# Reading Mutations in a Minibinder for a Spizellomyces Protein

The target is the calcium/calmodulin-dependent protein kinase II association-domain-containing protein from Spizellomyces.

Target sequence: MPPLPHIFTDTKLETTIVNLTTRLVQSVAEGDWETYASLVSHDMTAFEPESGEHQVQGLDFHKFYFSLAHAQSATSPPPYASLPPATTTLVSPHVRILSSDRCSALITYVRLVQRVKQTPEGTLEPVTTTSQETRVWELDRKEGAWRNVHFHRSLVKAPEVIIKEVKAKL

Starting binder sequence: LSKTERRIKTLKIVLHAIEKFLPHFEEEREEAEEEGDYDALAAITAKIKIIKKMKEEVEELLKEAKKELEKEEEERR

Predicted structure:
């Protein structure tokens, strides 16, 4: 019987891609543009809910949203800054190695963002949002660095919200 | 197809997003003013000023990219 394929080598690469994706997603949560920009291709293509039906390319779209988030934080009164920071989790990540040279990989996962908001009564309520996400990573051989070259994000609504919206239309 | 054409398309998408956001922030400013919530009014007014500056920056980038595209098309002739 021939030995099993090189599953352990693939396991190391899969762990690397998960760690890179975690670092990228954390940079979004932290508003860390320098880390974000270091992990994406200058020609990255993306589908984002905020761009509607349009694909965006390059960094201009994402730089705008990082700048918007920074502006909101910088102009908020101190009471808004007293809430706990949001946490971001990659749920059920799955990596697929796309090429025999091991320089291309796809990762799929659910991004879970958990935050706390204050109700008008002054109590704290948890808020959870989720998105289904796909990223393609390529190794930039000139720099020896992995870059995210494609991103697709879909927002997930709670089932009861979807049912309510369907009922309201009829 | 060209890199410059794709950048122009993306900048137009950014500009469109700003133009959709801005009226909602203006509405929030008016509501804060009507309610006499002067802390909220100050915060939203500062935010609107920043977003208008971002709009101006995107418009300038778009003008520069359009000039670059014209230059590239002349060089191909």
């Amino acid at each position: 019987m021939p030995p099993l394929p090189h599953i352990f080598t693939d396991t190391k690469l899969e762990t690397t891609i998960v760690n890179l994706t975690t670092r990228l997603v954390q940079s979004v949560a932290e508003g860390d543009w320098e880390t974000y920009a270091s992990l994406v291709s200058h020609d990255m293509t993306a589908f984002e809910p905020e761009s509607g039906e349009h694909q965006v390319q390059g960094l201009d779209f994402h730089k705008f949203y990082f700048s918007l988030a920074h502006a909101q934080s910088a102009t908020s009164p101190p009471p808004y800054a007293s809430l706990p920071p949001a946490t971001t989790t990659l749920v059920s990540p799955h990596v697929r190695i796309l090429s025999s040279d091991r320089c291309s990989a796809l990762i799929t996962y659910v991004r879970l963002v958990q935050r706390v908001k204050q109700t008008p009564e002054g109590t704290l309520e948890p808020v959870t949002t989720t998105s289904q996400e796909t990223r393609v990573w390529e190794l930039d051989r000139k720099e020896g660095a992995w870059r995210n070259v494609h991103f697709h994000r879909s927002l997930v609504k709670a089932p009861e919200v979807i049912i309510k919206e369907v009922k309201a239309k009829l | 197809l060209s890199k410059t054409e794709r950048r122009i398309k993306t900048l137009k998408i950014v500009l469109h997003a700003i133009e959709k956001f801005l009226p909602h922030f203006e509405e929030e400013r008016e509501e804060a003013e009507e309610e006499g919530d002067y802390d909220a009014l100050a915060a939203i007014t500062a935010k609107i000023k920043i977003i208008k500056k971002m709009k101006e920056e995107v418009e300038e980038l778009l003008k520069e990219a359009k000039k670059e595209l014209e230059k590239e098309e002349e060089e191909r002739r």

Every structure and outcome here is a computational prediction, untested by experiment.

## Along the binder's first helix

Each variant mutates the template, the best binder so far, which at first is the starting design. Binder L11 rests against target D60, and binder F21 against target F64 and Y65. What does L11I/F21M do?

Prediction: Modelled affinity falls, and the template stays. The variant cannot be placed reliably on the target. Losing an aromatic ring beside two aromatic partners may be costly, but the mutations cannot be judged separately.

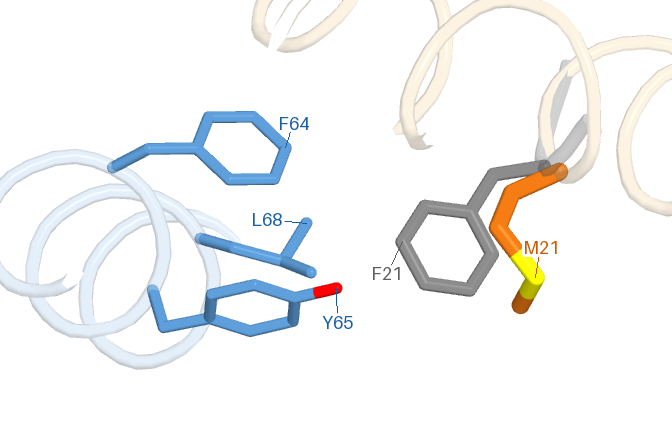
F21M, laid onto the template's pose near target F64, Y65 and L68, with the old side chain gray, the new one orange and target residues blue. Throughout, dashed lines are the polar contacts of just the one model drawn; the description keeps to bonds found in a majority of the models.

Binder K3 only grazes target D43. What happens with K3A?

Prediction: This mutation is predicted to be harmful and is dropped. No dependable binding arrangement emerges. Lysine may be attracted to the aspartate even with little direct contact, an attraction alanine cannot supply.

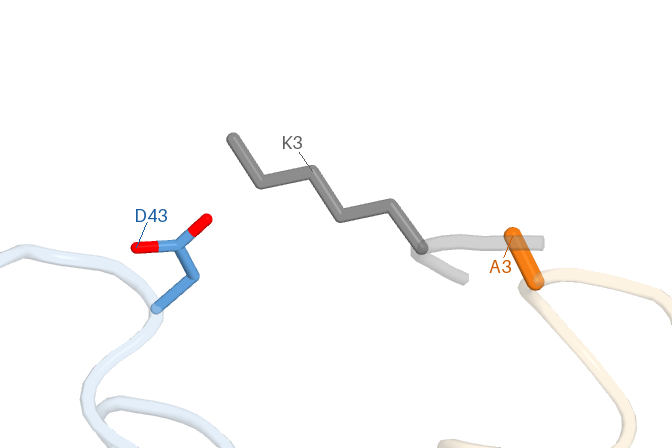
K3A beside target D43.

Binder K9 has no lasting partner on the target, while F21 lies against target F64 and Y65. How does K9E/F21Y compare?

Prediction: Computed affinity is about the same, so the template stands. E9 also stays clear of the target. Y21 keeps the old contacts, reaches target L68 and hydrogen-bonds to Y65. An aromatic ring seems to suit the site, though the added contacts bring the pair no net gain.

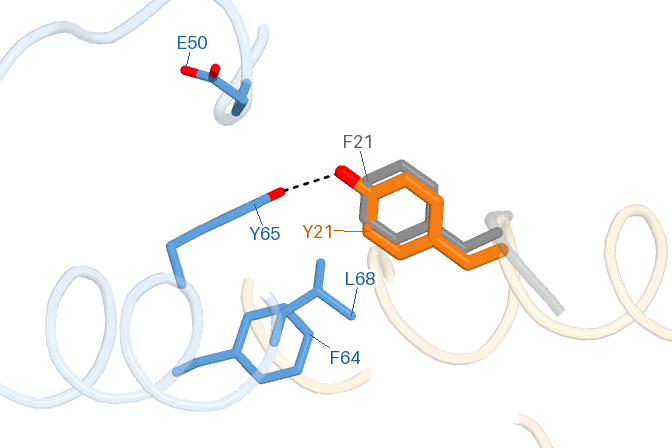
F21Y with target E50, F64, Y65 and L68.

## The second helix and its neighbors

Neither Y38 nor E56, both on the binder's second helix, touches the target consistently. What comes of Y38E/E56R?

Prediction: The predicted affinity rises, and Y38E/E56R enters the template. Neither new residue makes a steady target contact, so the contacts do not explain the gain.

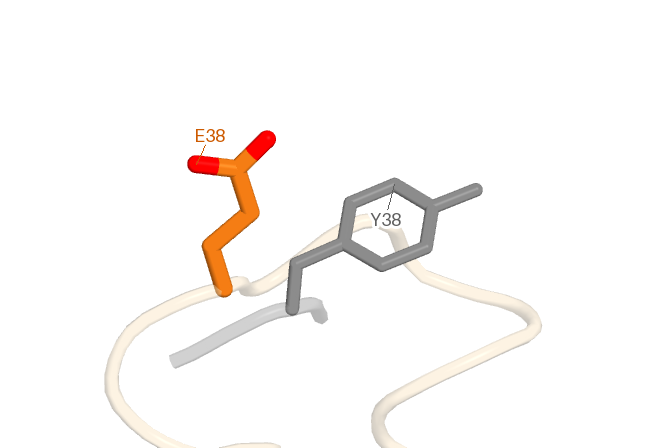
Y38E, with no target residue close enough to draw.

Binder K3 brushes target D43, and binder M54 sits against target F64 and S67. What should we expect from K3P/M54H?

Prediction: The pair is predicted to be harmful and is set aside. P3 loses the touch on D43, while binder H54 meets target K63 and F64. As with K3A, removing the lysine may be the cost, and proline can also disturb a helix, but this variant does not isolate either mutation.

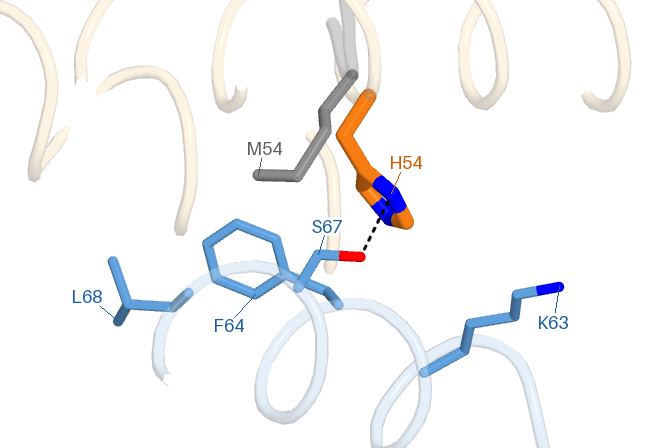
M54H among target K63, F64, S67 and L68.

On the first helix, binder I13 nestles among target S51, H54, V56 and F61, whereas binder H24 has no regular target contact. Where does I13L/H24Q lead?

Prediction: Modelled affinity falls sharply, leaving the template as it was. The complex has no trustworthy arrangement, so there are no new contacts to read and no way to say which mutation is responsible.

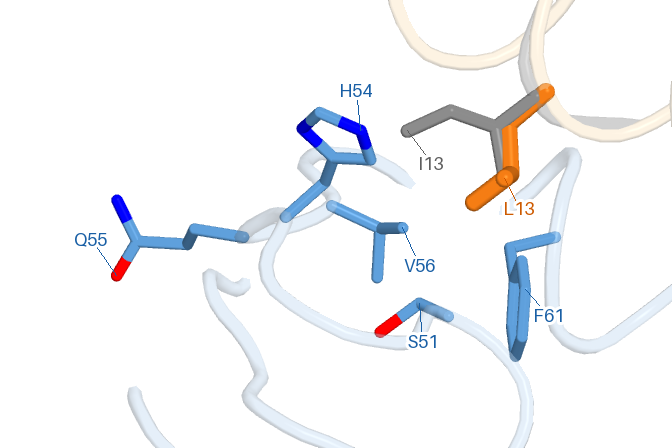
I13L, laid onto the template's pose near target S51, H54, Q55, V56 and F61.

Binder A17 just reaches target F64 and Y65, and binder M54 still lies against target F64 and S67. What is the effect of A17K/M54H?

Prediction: Computed affinity rises, and both mutations are carried forward. K17 hydrogen-bonds to the backbone of target E50. Binder H54 contacts target K63, F64 and S67, with a hydrogen bond to S67. Elsewhere, binder F25 gains target L68 and binder I13 loses target V56. Lysine's reach and histidine's polar ring plausibly suit these polar partners, although M54H lost ground alongside K3P and neither mutation can claim the gain alone.

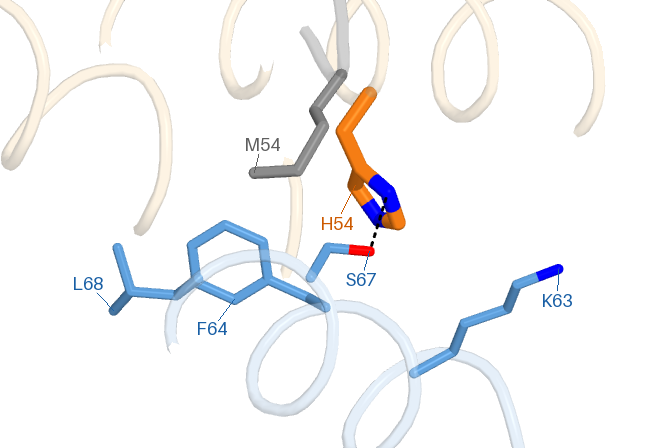
M54H, in the A17K/M54H variant, with target K63, F64, S67 and L68.

## Around target D60 and the F64–A71 face

Binder L11 leans on target D60, and binder I50 on target A71. How does L11F/I50V fare?

Prediction: A large loss of affinity is predicted, and the pair is discarded. No credible placement is found. Phenylalanine might crowd D60, or the shorter valine might leave a gap over A71; either would fit the result.

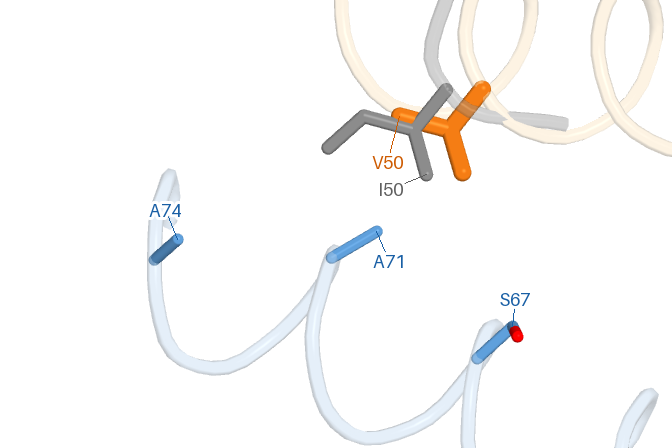
I50V near target S67, A71 and A74.

Binder L11 contacts target D60, which binder L61 only skims from the second helix. What follows from L11I/L61S?

Prediction: The pair is predicted to be helpful and joins the template. I11 still rests against D60 and S61 still skims it, leaving the gain unexplained by contacts. Isoleucine is evidently acceptable here, which suggests that F21M may have been the problem in L11I/F21M, though the template has changed since.

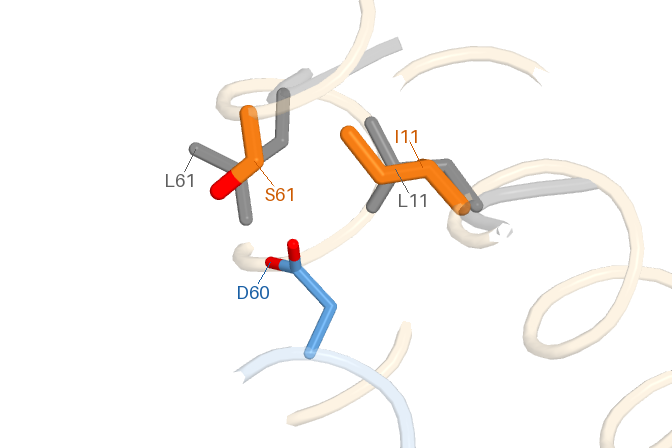
L11I/L61S beside target D60.

Binder K9 now lightly touches target H54, and binder F21 lies against target F64, L68 and L170. What does K9N/F21E bring?

Prediction: The predicted affinity drops steeply, and the template is retained. Neither N9 nor E21 holds a target contact, and binder K17 no longer lies against target E50. A charged glutamate is probably a poor match for this nonpolar patch. That fits the tolerance of tyrosine and the loss seen with methionine, although every mutation of F21 came with another change.

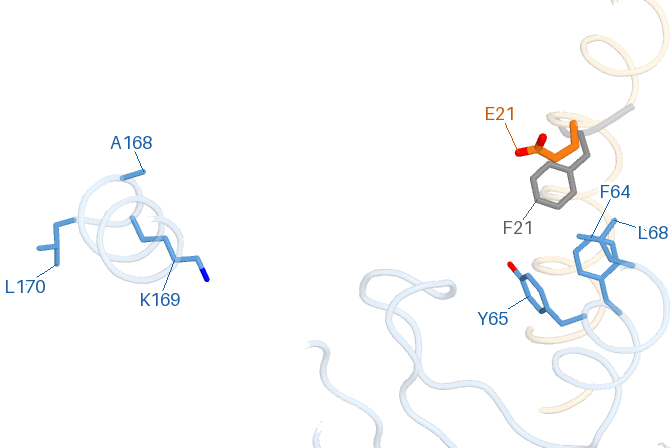
F21E with target F64, Y65, L68, A168, K169 and L170.

Binder I51 fits against target L68 and A71. What happens when I51N is made alone?

Prediction: This mutation is predicted to be very harmful and is not kept. N51 scarcely reaches either partner. Binder F21 also loses target L68, and binder H54 loses target K63 and its hydrogen bond to S67. Isoleucine likely provides a hydrophobic support that holds neighboring contacts in place, a job for which the smaller, polar asparagine is ill suited.

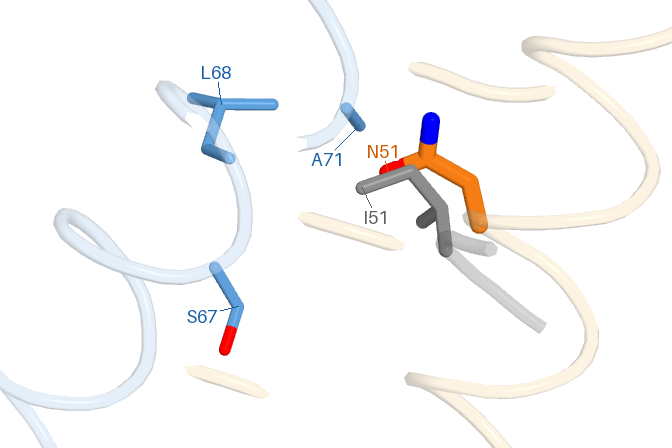
I51N facing target S67, L68 and A71.

Binder K47 contacts target Q72, while binder H54 meets target K63, F64 and S67 and hydrogen-bonds to the serine. How does K47R/H54N turn out?

Prediction: Modelled affinity falls, so neither mutation is adopted. R47 spreads across target A71, Q72 and T75 and hydrogen-bonds to T75, but N54 keeps only a faint touch on S67. Both methionine and histidine covered target F64 from this position, so losing that cover may outweigh what arginine adds.

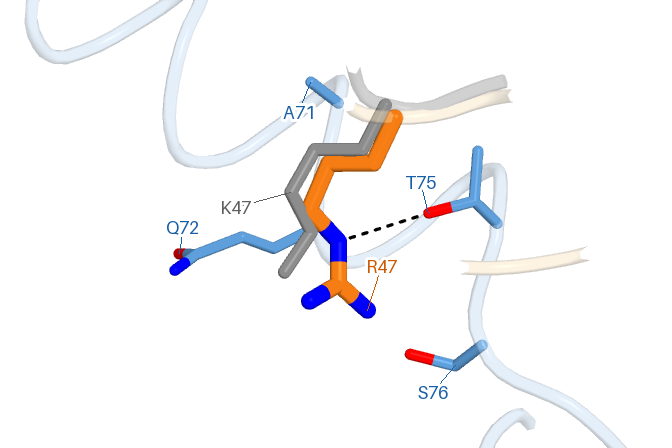
K47R with target A71, Q72, T75 and S76.

## The loop side and the outer edges

Binder I13 now touches target H54 and F61. What does I13L do by itself?

Prediction: Computed affinity rises, and L13 becomes part of the template. Leucine keeps both partners and adds target S51. Binder K3 gains contact with target Q57, while binder K17 stops pressing against target E50. Leucine branches farther from the backbone than isoleucine, which may fit this spot better. The earlier loss with I13L/H24Q may therefore reflect H24Q, or the different template.

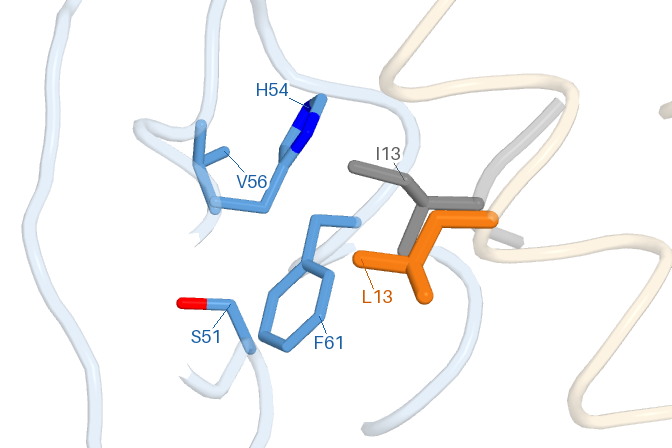
I13L among target S51, H54, V56 and F61.

Binder R29, on the first helix, and K71, on the second, have no persistent target partners. What is the result of R29L/K71R?

Prediction: The pair is predicted to be harmless but offers no clear gain, so the template holds. Both new residues remain off the target, which may be why they matter little. Binder F25 picks up a contact with target L68, without evident benefit.

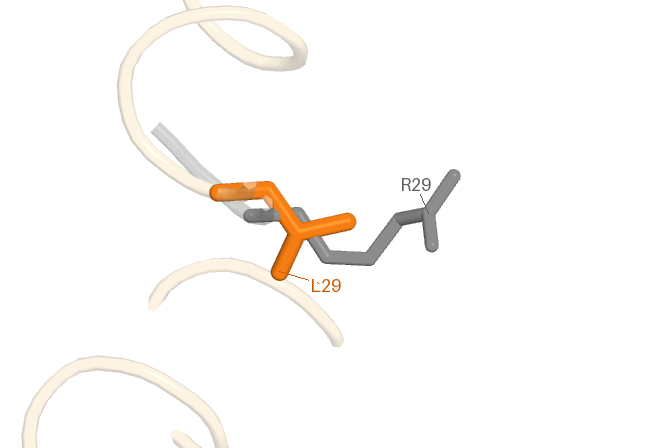
R29L, with no target residue within drawing range.

Binder R6 lies along target Q57 and hydrogen-bonds to it, and binder A46 sits against target T75. What does R6L/A46D do?

Prediction: The predicted affinity falls a long way, and the pair is rejected. L6 touches target Q55 and Q57 but lacks the hydrogen bond, and D46 hardly reaches T75. The backbone of binder R7 gains a hydrogen bond to Q57, and binder A43 meets T75. Losing arginine's polar tip, putting a charge where a methyl group fitted, or both could account for the loss.

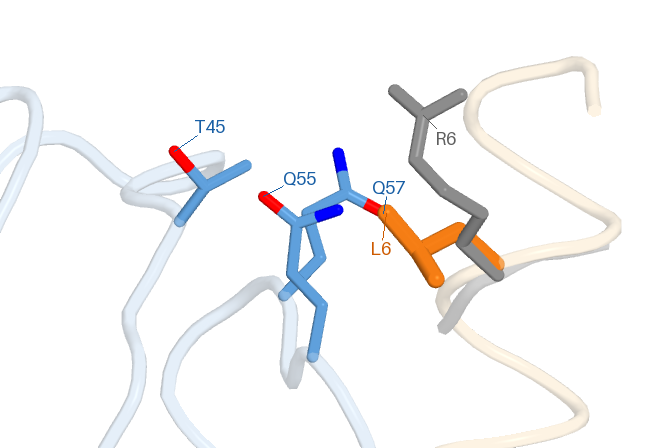
R6L near target T45, Q55 and Q57.

## What this target wants from a binder

The best design overall carries L11I/L13's neighboring changes on the first helix together with several on the second; in full, it is L11I/I13L/A17K/Y38E/M54H/E56R/L61S. Its predicted affinity is far higher than that of the starting design, and its interface is modelled with confidence.

Final binder sequence: LSKTERRIKTIKLVLHKIEKFLPHFEEEREEAEEEGDEDALAAITAKIKIIKKHKREVEESLKEAKKELEKEEEERR

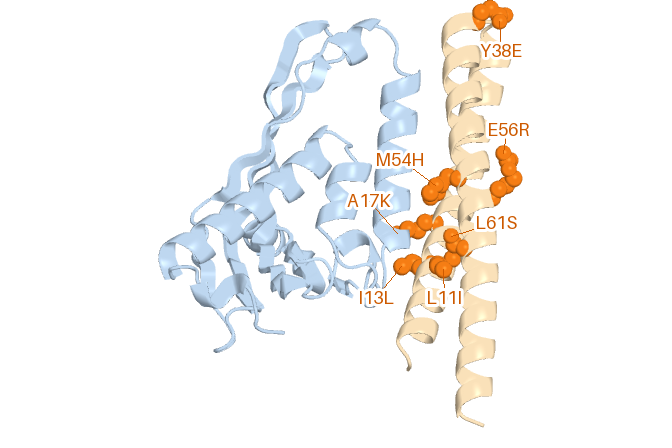
The whole final complex, with the target pale blue, the binder pale orange and side chains that differ from the start as orange spheres.

The predictions favor a hydrophobic center over target F61, F64, L68 and A71. Binder V14, I18 and F21 gather around F64, with an aromatic ring apparently preferred at 21, while I50 covers A71 and I51 covers both L68 and A71. Single mutations give the clearest support for isoleucine over asparagine at binder position 51, leucine over isoleucine at 13, and lysine over alanine at 3.

Around that center, the models favor polar side chains matched to their partners. Binder K3 and R7 form salt bridges with target D43 and D60. Binder R6 hydrogen-bonds to target Q57, T10 to the backbone of Q57, K17 to the backbone of E50, and H54 to S67. Binder I11 rests against target D60, and the small A46 and long K47 meet target T75.

The predictions argue against removing the lysine at binder position 3 or making 51 polar. Paired mutations suggest, less firmly, avoiding acidic residues at 21 and 46, a bulky ring at 11, shorter side chains at 50 and 54, and a nonpolar residue at 6.